The target was an SMI1/KNR4 family protein from Gemmataceae, with the sequence: MGAEIWDVNRFGPLTEDRLVAFESELGASFPDEYRAFLLQHNGGVPNRGTFNIPGEDGGERPFHCFFALHDAPWNDSTPEGSQGFPLQAALADFRADGGPAEVLPVGKDWSGSYVCVGLAGNDRGQVLYYDHGTEQLVRLADSLAAFVAGLREP

The starting design was a minibinder of 87 residues: SDYEEIEEFFLAYLRTFLKWFAKNAKKYSPRSRRKILDEVADSFKYDVYLAARNELGIDDEEFIKDIQAEFREILIREIREFEEELR

Structure prediction before any mutation:
Amino acid sequence: MGAEIWDVNRFGPLTEDRLVAFESELGASFPDEYRAFLLQHNGGVPNRGTFNIPGEDGGERPFHCFFALHDAPWNDSTPEGSQGFPLQAALADFRADGGPAEVLPVGKDWSGSYVCVGLAGNDRGQVLYYDHGTEQLVRLADSLAAFVAGLREP
Amino acid sequence: SDYEEIEEFFLAYLRTFLKWFAKNAKKYSPRSRRKILDEVADSFKYDVYLAARNELGIDDEEFIKDIQAEFREILIREIREFEEELR
Repeated sequence: MGAEIWDVNRFGPLTEDRLVAFESELGASFPDEYRAFLLQHNGGVPNRGTFNIPGEDGGERPFHCFFALHDAPWNDSTPEGSQGFPLQAALADFRADGGPAEVLPVGKDWSGSYVCVGLAGNDRGQVLYYDHGTEQLVRLADSLAAFVAGLREP
Repeated sequence: SDYEEIEEFFLAYLRTFLKWFAKNAKKYSPRSRRKILDEVADSFKYDVYLAARNELGIDDEEFIKDIQAEFREILIREIREFEEELR
């Protein structure tokens, strides 16, 4: 059974118009699965979730949150904490960390590295991991649904 | 108790992270290792809040803040001990 996602749509559900505007700014369309996911789950935190990096010598990593597409002010000082970390800000950070153009960051793990979806080519619609410290990109899952279903308790 | 349940929940995640980090830390520069640990501290605060509210149904924000402060001390201790082992 896949993880339940908490705190979904905290800054309101995403409108189609806002999503299309972001795709235009990005210069790429979202894979259909991620587009549908974001329209239903604009942000959120899986209630239990660790995952493995294929080929990595080590244990599981905790997943943290999915980014939300919204224009409300956001700051780290909110006492509640929030899955409302803006996708636009995450993308800017991702690019500053050397993130490649052909993938979109959609969430982060506890270490601040990125879970991404492929925007183009053979990786389109697949889930990848970008490690901000090593600047390596690796495949995690064939689809976002598969990634979420694979999250598990430690 | 509610406190013990939240504590066990987050200690399991923290230990999972530290186990991974112990095996993989040498792949990262000292600056990157520091950034990773800073990100863990930020992630930890939010996940404690959400688990208390959504898993255990706790709505008392003062109680949640007390839990966050207690767990922050645990996190700092565990990171400090881990950094000493790396030396």

The site consisted mostly of target loops. Binder helices 1 and 2 met around the target's W110, with helix 1 extending over target P62 and the loop from E56 to R61, and helix 2 running from target K108 past H64 to W6. All structures and binding outcomes described here came from computational prediction, and none was measured in an experiment. Each candidate carried one swap and was compared with the reference, meaning the best design so far, initially the starting one.

Against the reference, F17H was predicted to give a far poorer binder. In helix 1, the phenylalanine had rested on target P62, whereas the histidine lay against target W110, and binder Y13 lost its hydrogen bond to the backbone of target G49. A proline ring offers a nonpolar surface that suits phenylalanine, so the smaller, more polar histidine probably seated this helix less well.

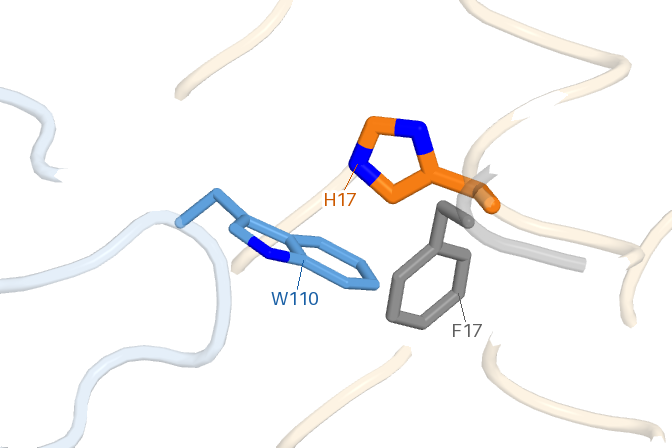
F17H beside target W110, with the old binder laid onto the new pose, the old side chain gray, the new one orange and the target blue. Here and below, any dashes link polar atoms that lie close in one sampled model; the text counts only contacts that most of the models share.

K45L likely left complex formation unaffected. The lysine in helix 2 had only grazed target D76, T78 and P79, and the leucine settled against P79. That closer nonpolar contact brought no clear advantage, and the lysine stayed.

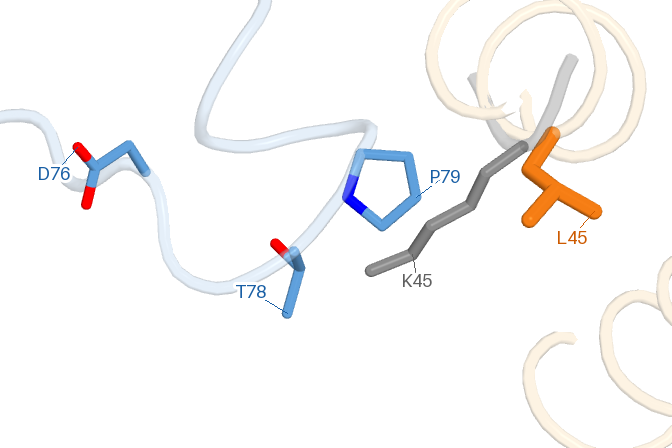
K45L with target D76, T78 and P79.

The predicted affinity of the V40I candidate came out behind that of the reference. Both residues, in helix 2, pressed against target W110 and made a backbone-to-backbone hydrogen bond with it, so their own contacts did not explain the decline. The extra methyl group may have nudged helix 1, where F17 gained contacts and N24 lost its hydrogen bond to the backbone of target D57.

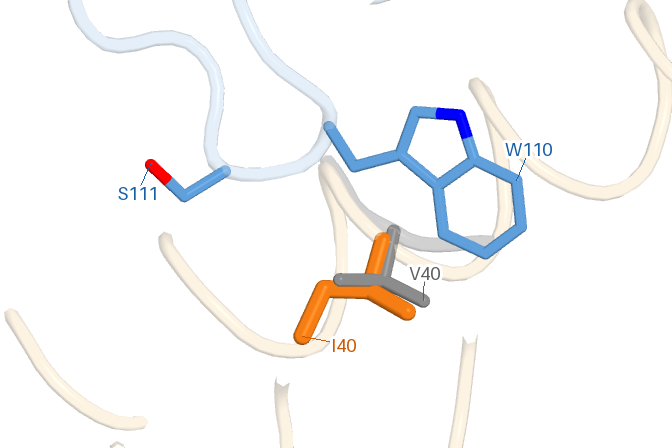
V40I with target W110 and S111.

Y28F was computed to be strongly affinity-reducing. The tyrosine, in the loop after binder helix 1, had hydrogen-bonded to target D131 and lain against G133 and T134. Phenylalanine lacks only the hydroxyl, which suggested that the bond to the carboxylate mattered greatly. The candidate could not be placed reliably on the target, so its new contacts were unknown.

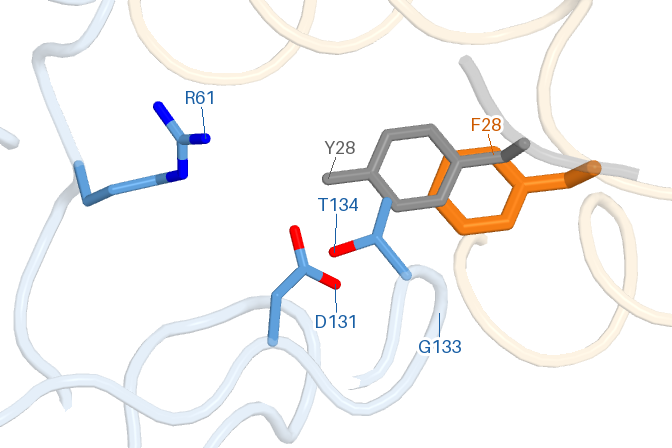
Y28F with target R61, D131, G133 and T134.

W20D was predicted to leave the design a much poorer binder than the reference. The tryptophan in helix 1 had covered target E56 and R61 and hydrogen-bonded to E56. No trustworthy arrangement emerged with aspartate, but a plausible cause was the loss of a broad ring together with the arrival of a negative charge beside an acidic loop.

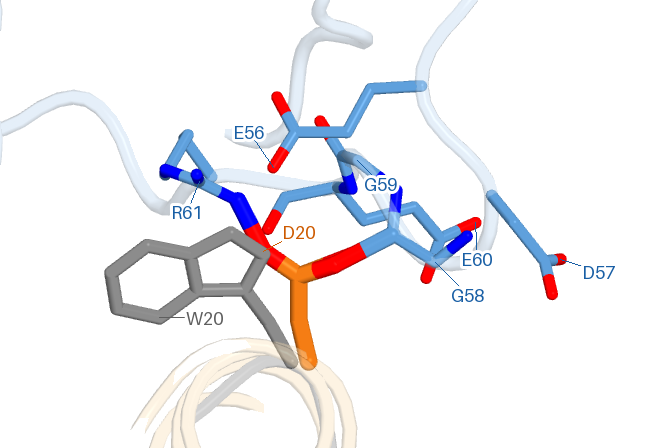
W20D with the target stretch from E56 to R61.

N54L likely made little difference to complex formation. The asparagine in helix 2 already touched target W6, and leucine kept that contact while also reaching target D7. A more hydrophobic side chain apparently added little here, and the starting design remained the reference.

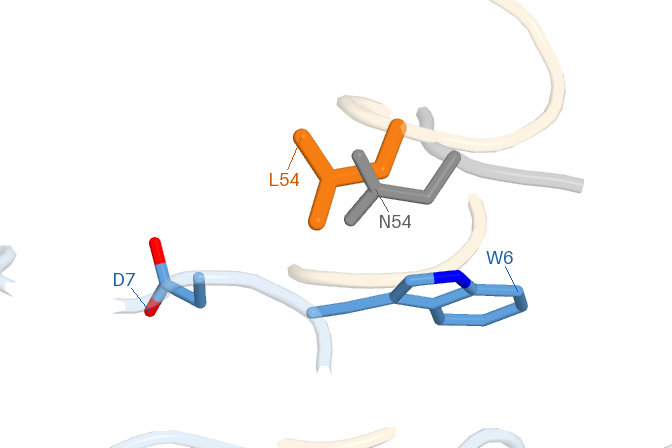
N54L with target W6 and D7.

In predicted affinity, the F82I candidate came out ahead of the reference. Neither residue at this helix 3 position made a lasting contact with the target. Elsewhere, binder F17 gained contact with target W110 and binder W20 with target G58, while binder E61 no longer sat near the like-charged target E80, although some helix 2 contacts were lost. Altered packing within the binder may have adjusted the interface, but no direct contact explained the gain. F82I was carried forward into the reference.

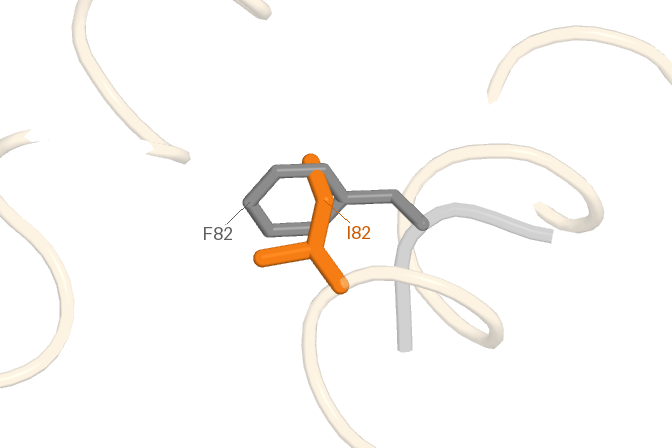
F82I, with no target residue near enough to be drawn.

The prediction marked I36N as strongly affinity-reducing. The isoleucine in helix 2 had leaned on target S111; asparagine did so too and added a hydrogen bond to target H132, while binder W20 and K27 lost contacts. An amide must give up bonds to water when it enters an interface, and the new bond probably failed to repay that cost and the loss of nonpolar bulk.

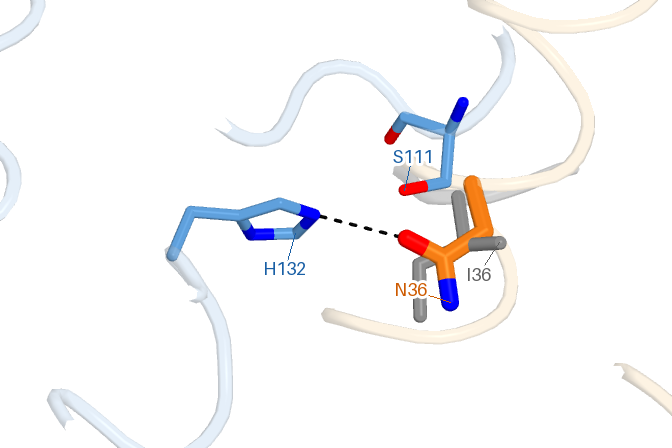
I36N with target S111 and H132.

Against the reference, D42G was predicted to leave binding essentially unchanged. The aspartate in helix 2 had hydrogen-bonded to the backbone of target S82, and glycine made no persistent contact. The bond appeared dispensable, but removing it offered no benefit, so the swap was not kept.

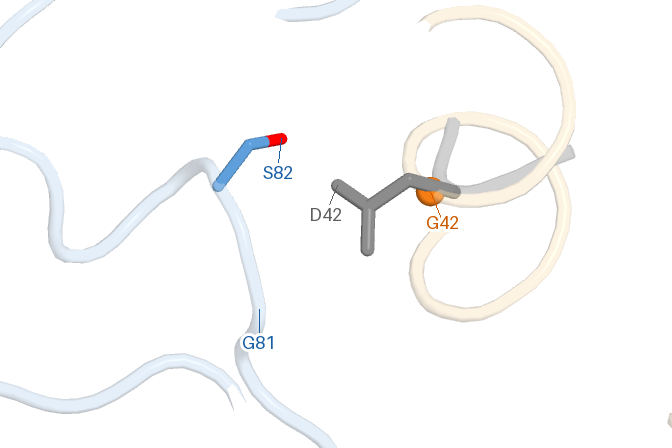
D42G with target G81 and S82.

K27T likely neither favored nor disfavored complex formation. At the end of helix 1, lysine had formed a salt bridge with target E56 and touched T134, whereas threonine merely brushed T134. Salt bridges open to water often contribute little, which may have been the case here.

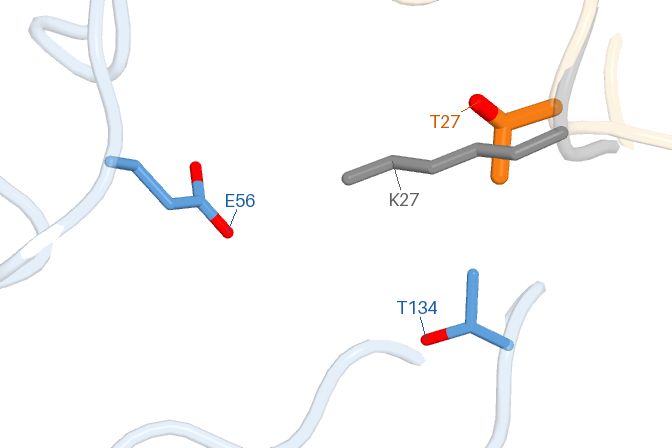
K27T with target E56 and T134.

The modelled affinity of the T16W candidate fell behind that of the reference. The threonine in helix 1 had sat against target E60, while tryptophan reached target P62 and W110. Binder F17 lost its hold on P62, and binder Y13 lost its bond to the backbone of target G49. The large ring seemed to compete for space that its neighbors already used well.

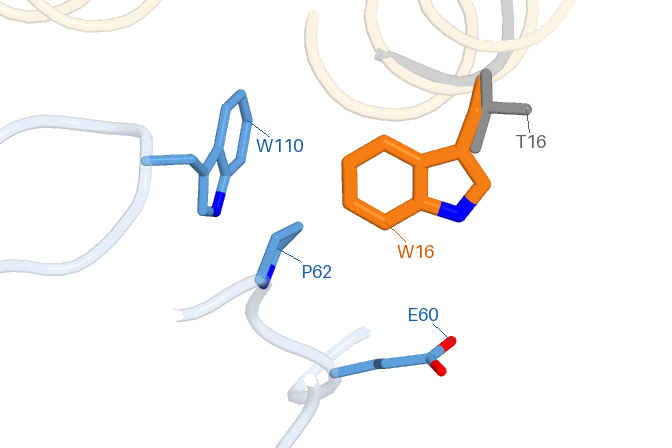
T16W with target E60, P62 and W110, the old binder laid onto the new pose.

E39N was computed to be affinity-neutral. The glutamate in helix 2 had paired with target K108, and asparagine gave up that salt bridge while staying against target S111 and G112. The charge pair therefore seemed to add little.

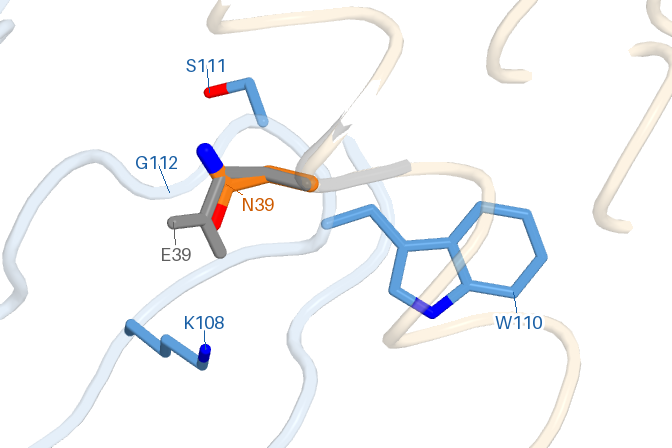
E39N with target K108, W110, S111 and G112.

Y49L was expected to give a binder about as good as the reference. The tyrosine in helix 2 had rested on target P79, and leucine met the adjacent E80 instead. This position apparently did not require an aromatic ring.

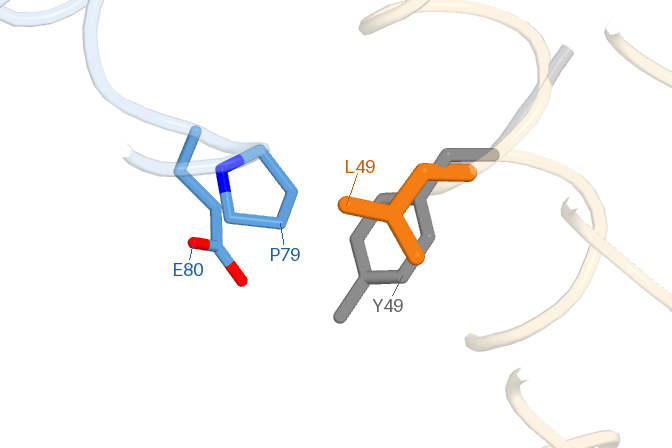
Y49L with target P79 and E80.

K27A likely left complex formation much as it was. Like threonine, alanine lost the salt bridge to target E56 and only skimmed T134, supporting the inference that the lysine was optional. The reference still carried F82I alone.

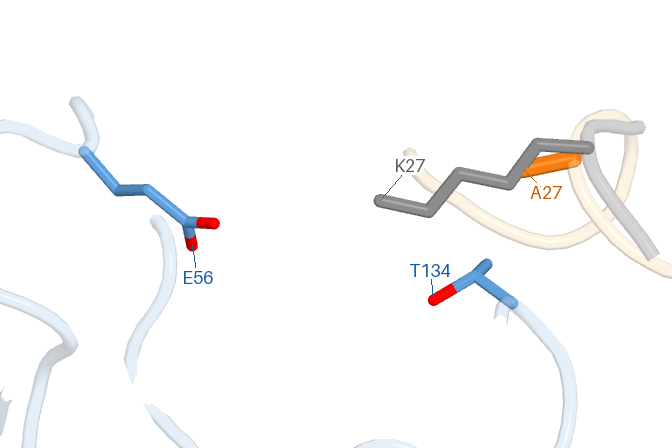
K27A with target E56 and T134.

Set against the reference, the Y13I candidate came out behind in predicted affinity. The tyrosine in helix 1 had hydrogen-bonded to the backbone of target G49 and lain among G49, T50, W110 and P154. Isoleucine touched target P62, W110 and P154 but no longer reached G49 or T50, and binder F17 lost its packing. Hydrophobic character alone seemed a poor substitute for the long ring and its hydroxyl.

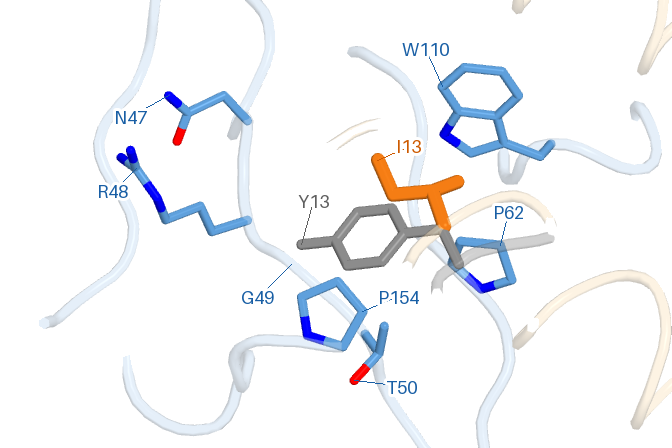
Y13I with target residues including G49, T50, P62, W110 and P154.

The prediction marked A51V as affinity-enhancing. The alanine in helix 2 had scarcely reached target W6, whereas valine sat against it, probably because its added methyl groups filled a gap beside the indole ring. Binder S43 also regained a hydrogen bond to the backbone of target W110, while binder W20 lost its bond to target E56. A51V joined F82I in the reference.

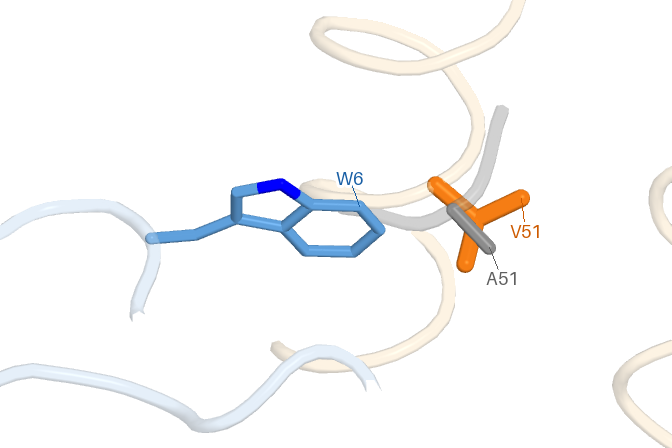
A51V with target W6.

Against this reference, D47R was predicted to make a poorer binder. The aspartate in helix 2 had hydrogen-bonded to target H64 and W110. Arginine instead lay along target V45 and W110 and bonded to the backbone of P46, N47, F63 and H64, while binder F17 came away from target P62. Despite the new bonds, a long positive side chain seemed to suit this spot less well than a short carboxylate that could accept hydrogen bonds from the target's rings.

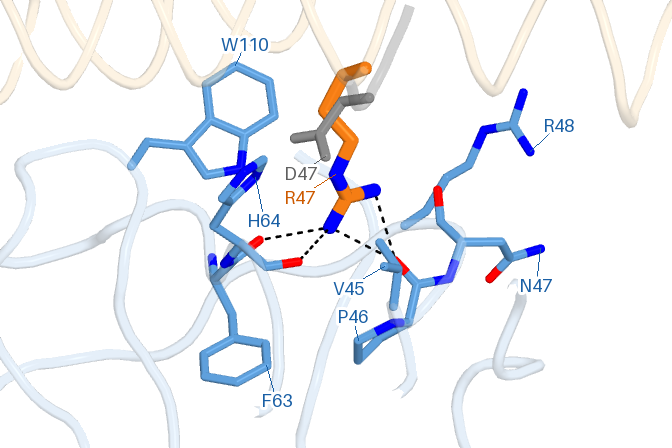
D47R with target V45 to R48, F63, H64 and W110.

S43A likely had no appreciable effect on complex formation. In helix 2, alanine remained against target H64 and W110 but lost the serine's hydrogen bond to the W110 backbone. Fitting the space may have mattered more than the hydroxyl, and the swap was not adopted.

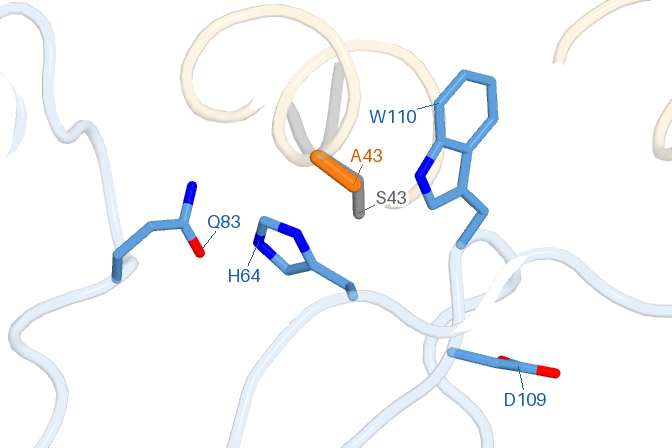
S43A with target H64, Q83, D109 and W110.

The best design overall combined A51V/F82I and was predicted to bind far better than the start, with a confidently modelled interface. Its sequence was: SDYEEIEEFFLAYLRTFLKWFAKNAKKYSPRSRRKILDEVADSFKYDVYLVARNELGIDDEEFIKDIQAEFREILIREIREIEEELR

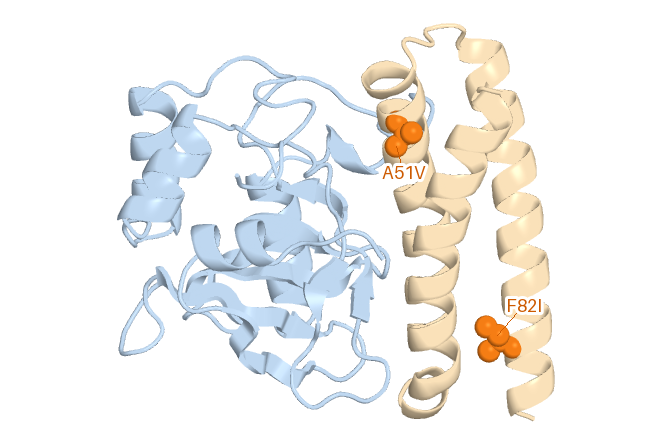
The whole final complex, with the target pale blue, the binder pale orange and the A51V/F82I side chains as orange spheres.

Taken together, the predictions favored a binder with aromatic side chains along helix 1 and the following loop: Y13 reaching the backbone of target G49, F17 on target P62, W20 against target R61, and Y28 offering its hydroxyl to target D131. On helix 2 they favored nonpolar I36 at target S111, compact V40 at target W110, a short acidic D47 bonding to target H64 and W110, and valine over alanine at position 51 beside target W6. Away from the interface, they preferred isoleucine to phenylalanine at binder position 82, for reasons the contacts left open.

Binder positions 27, 39, 42, 43, 45, 49 and 54 tolerated the swaps tried, even those that removed a salt bridge or hydrogen bond. The predictions disfavored polar replacements at binder positions 17, 20 and 36, loss of tyrosine at 13 or 28, extra bulk at 16 or 40, and arginine at 47. They favored filling a small gap beside target W6 while preserving the existing fit around target P62 and W110.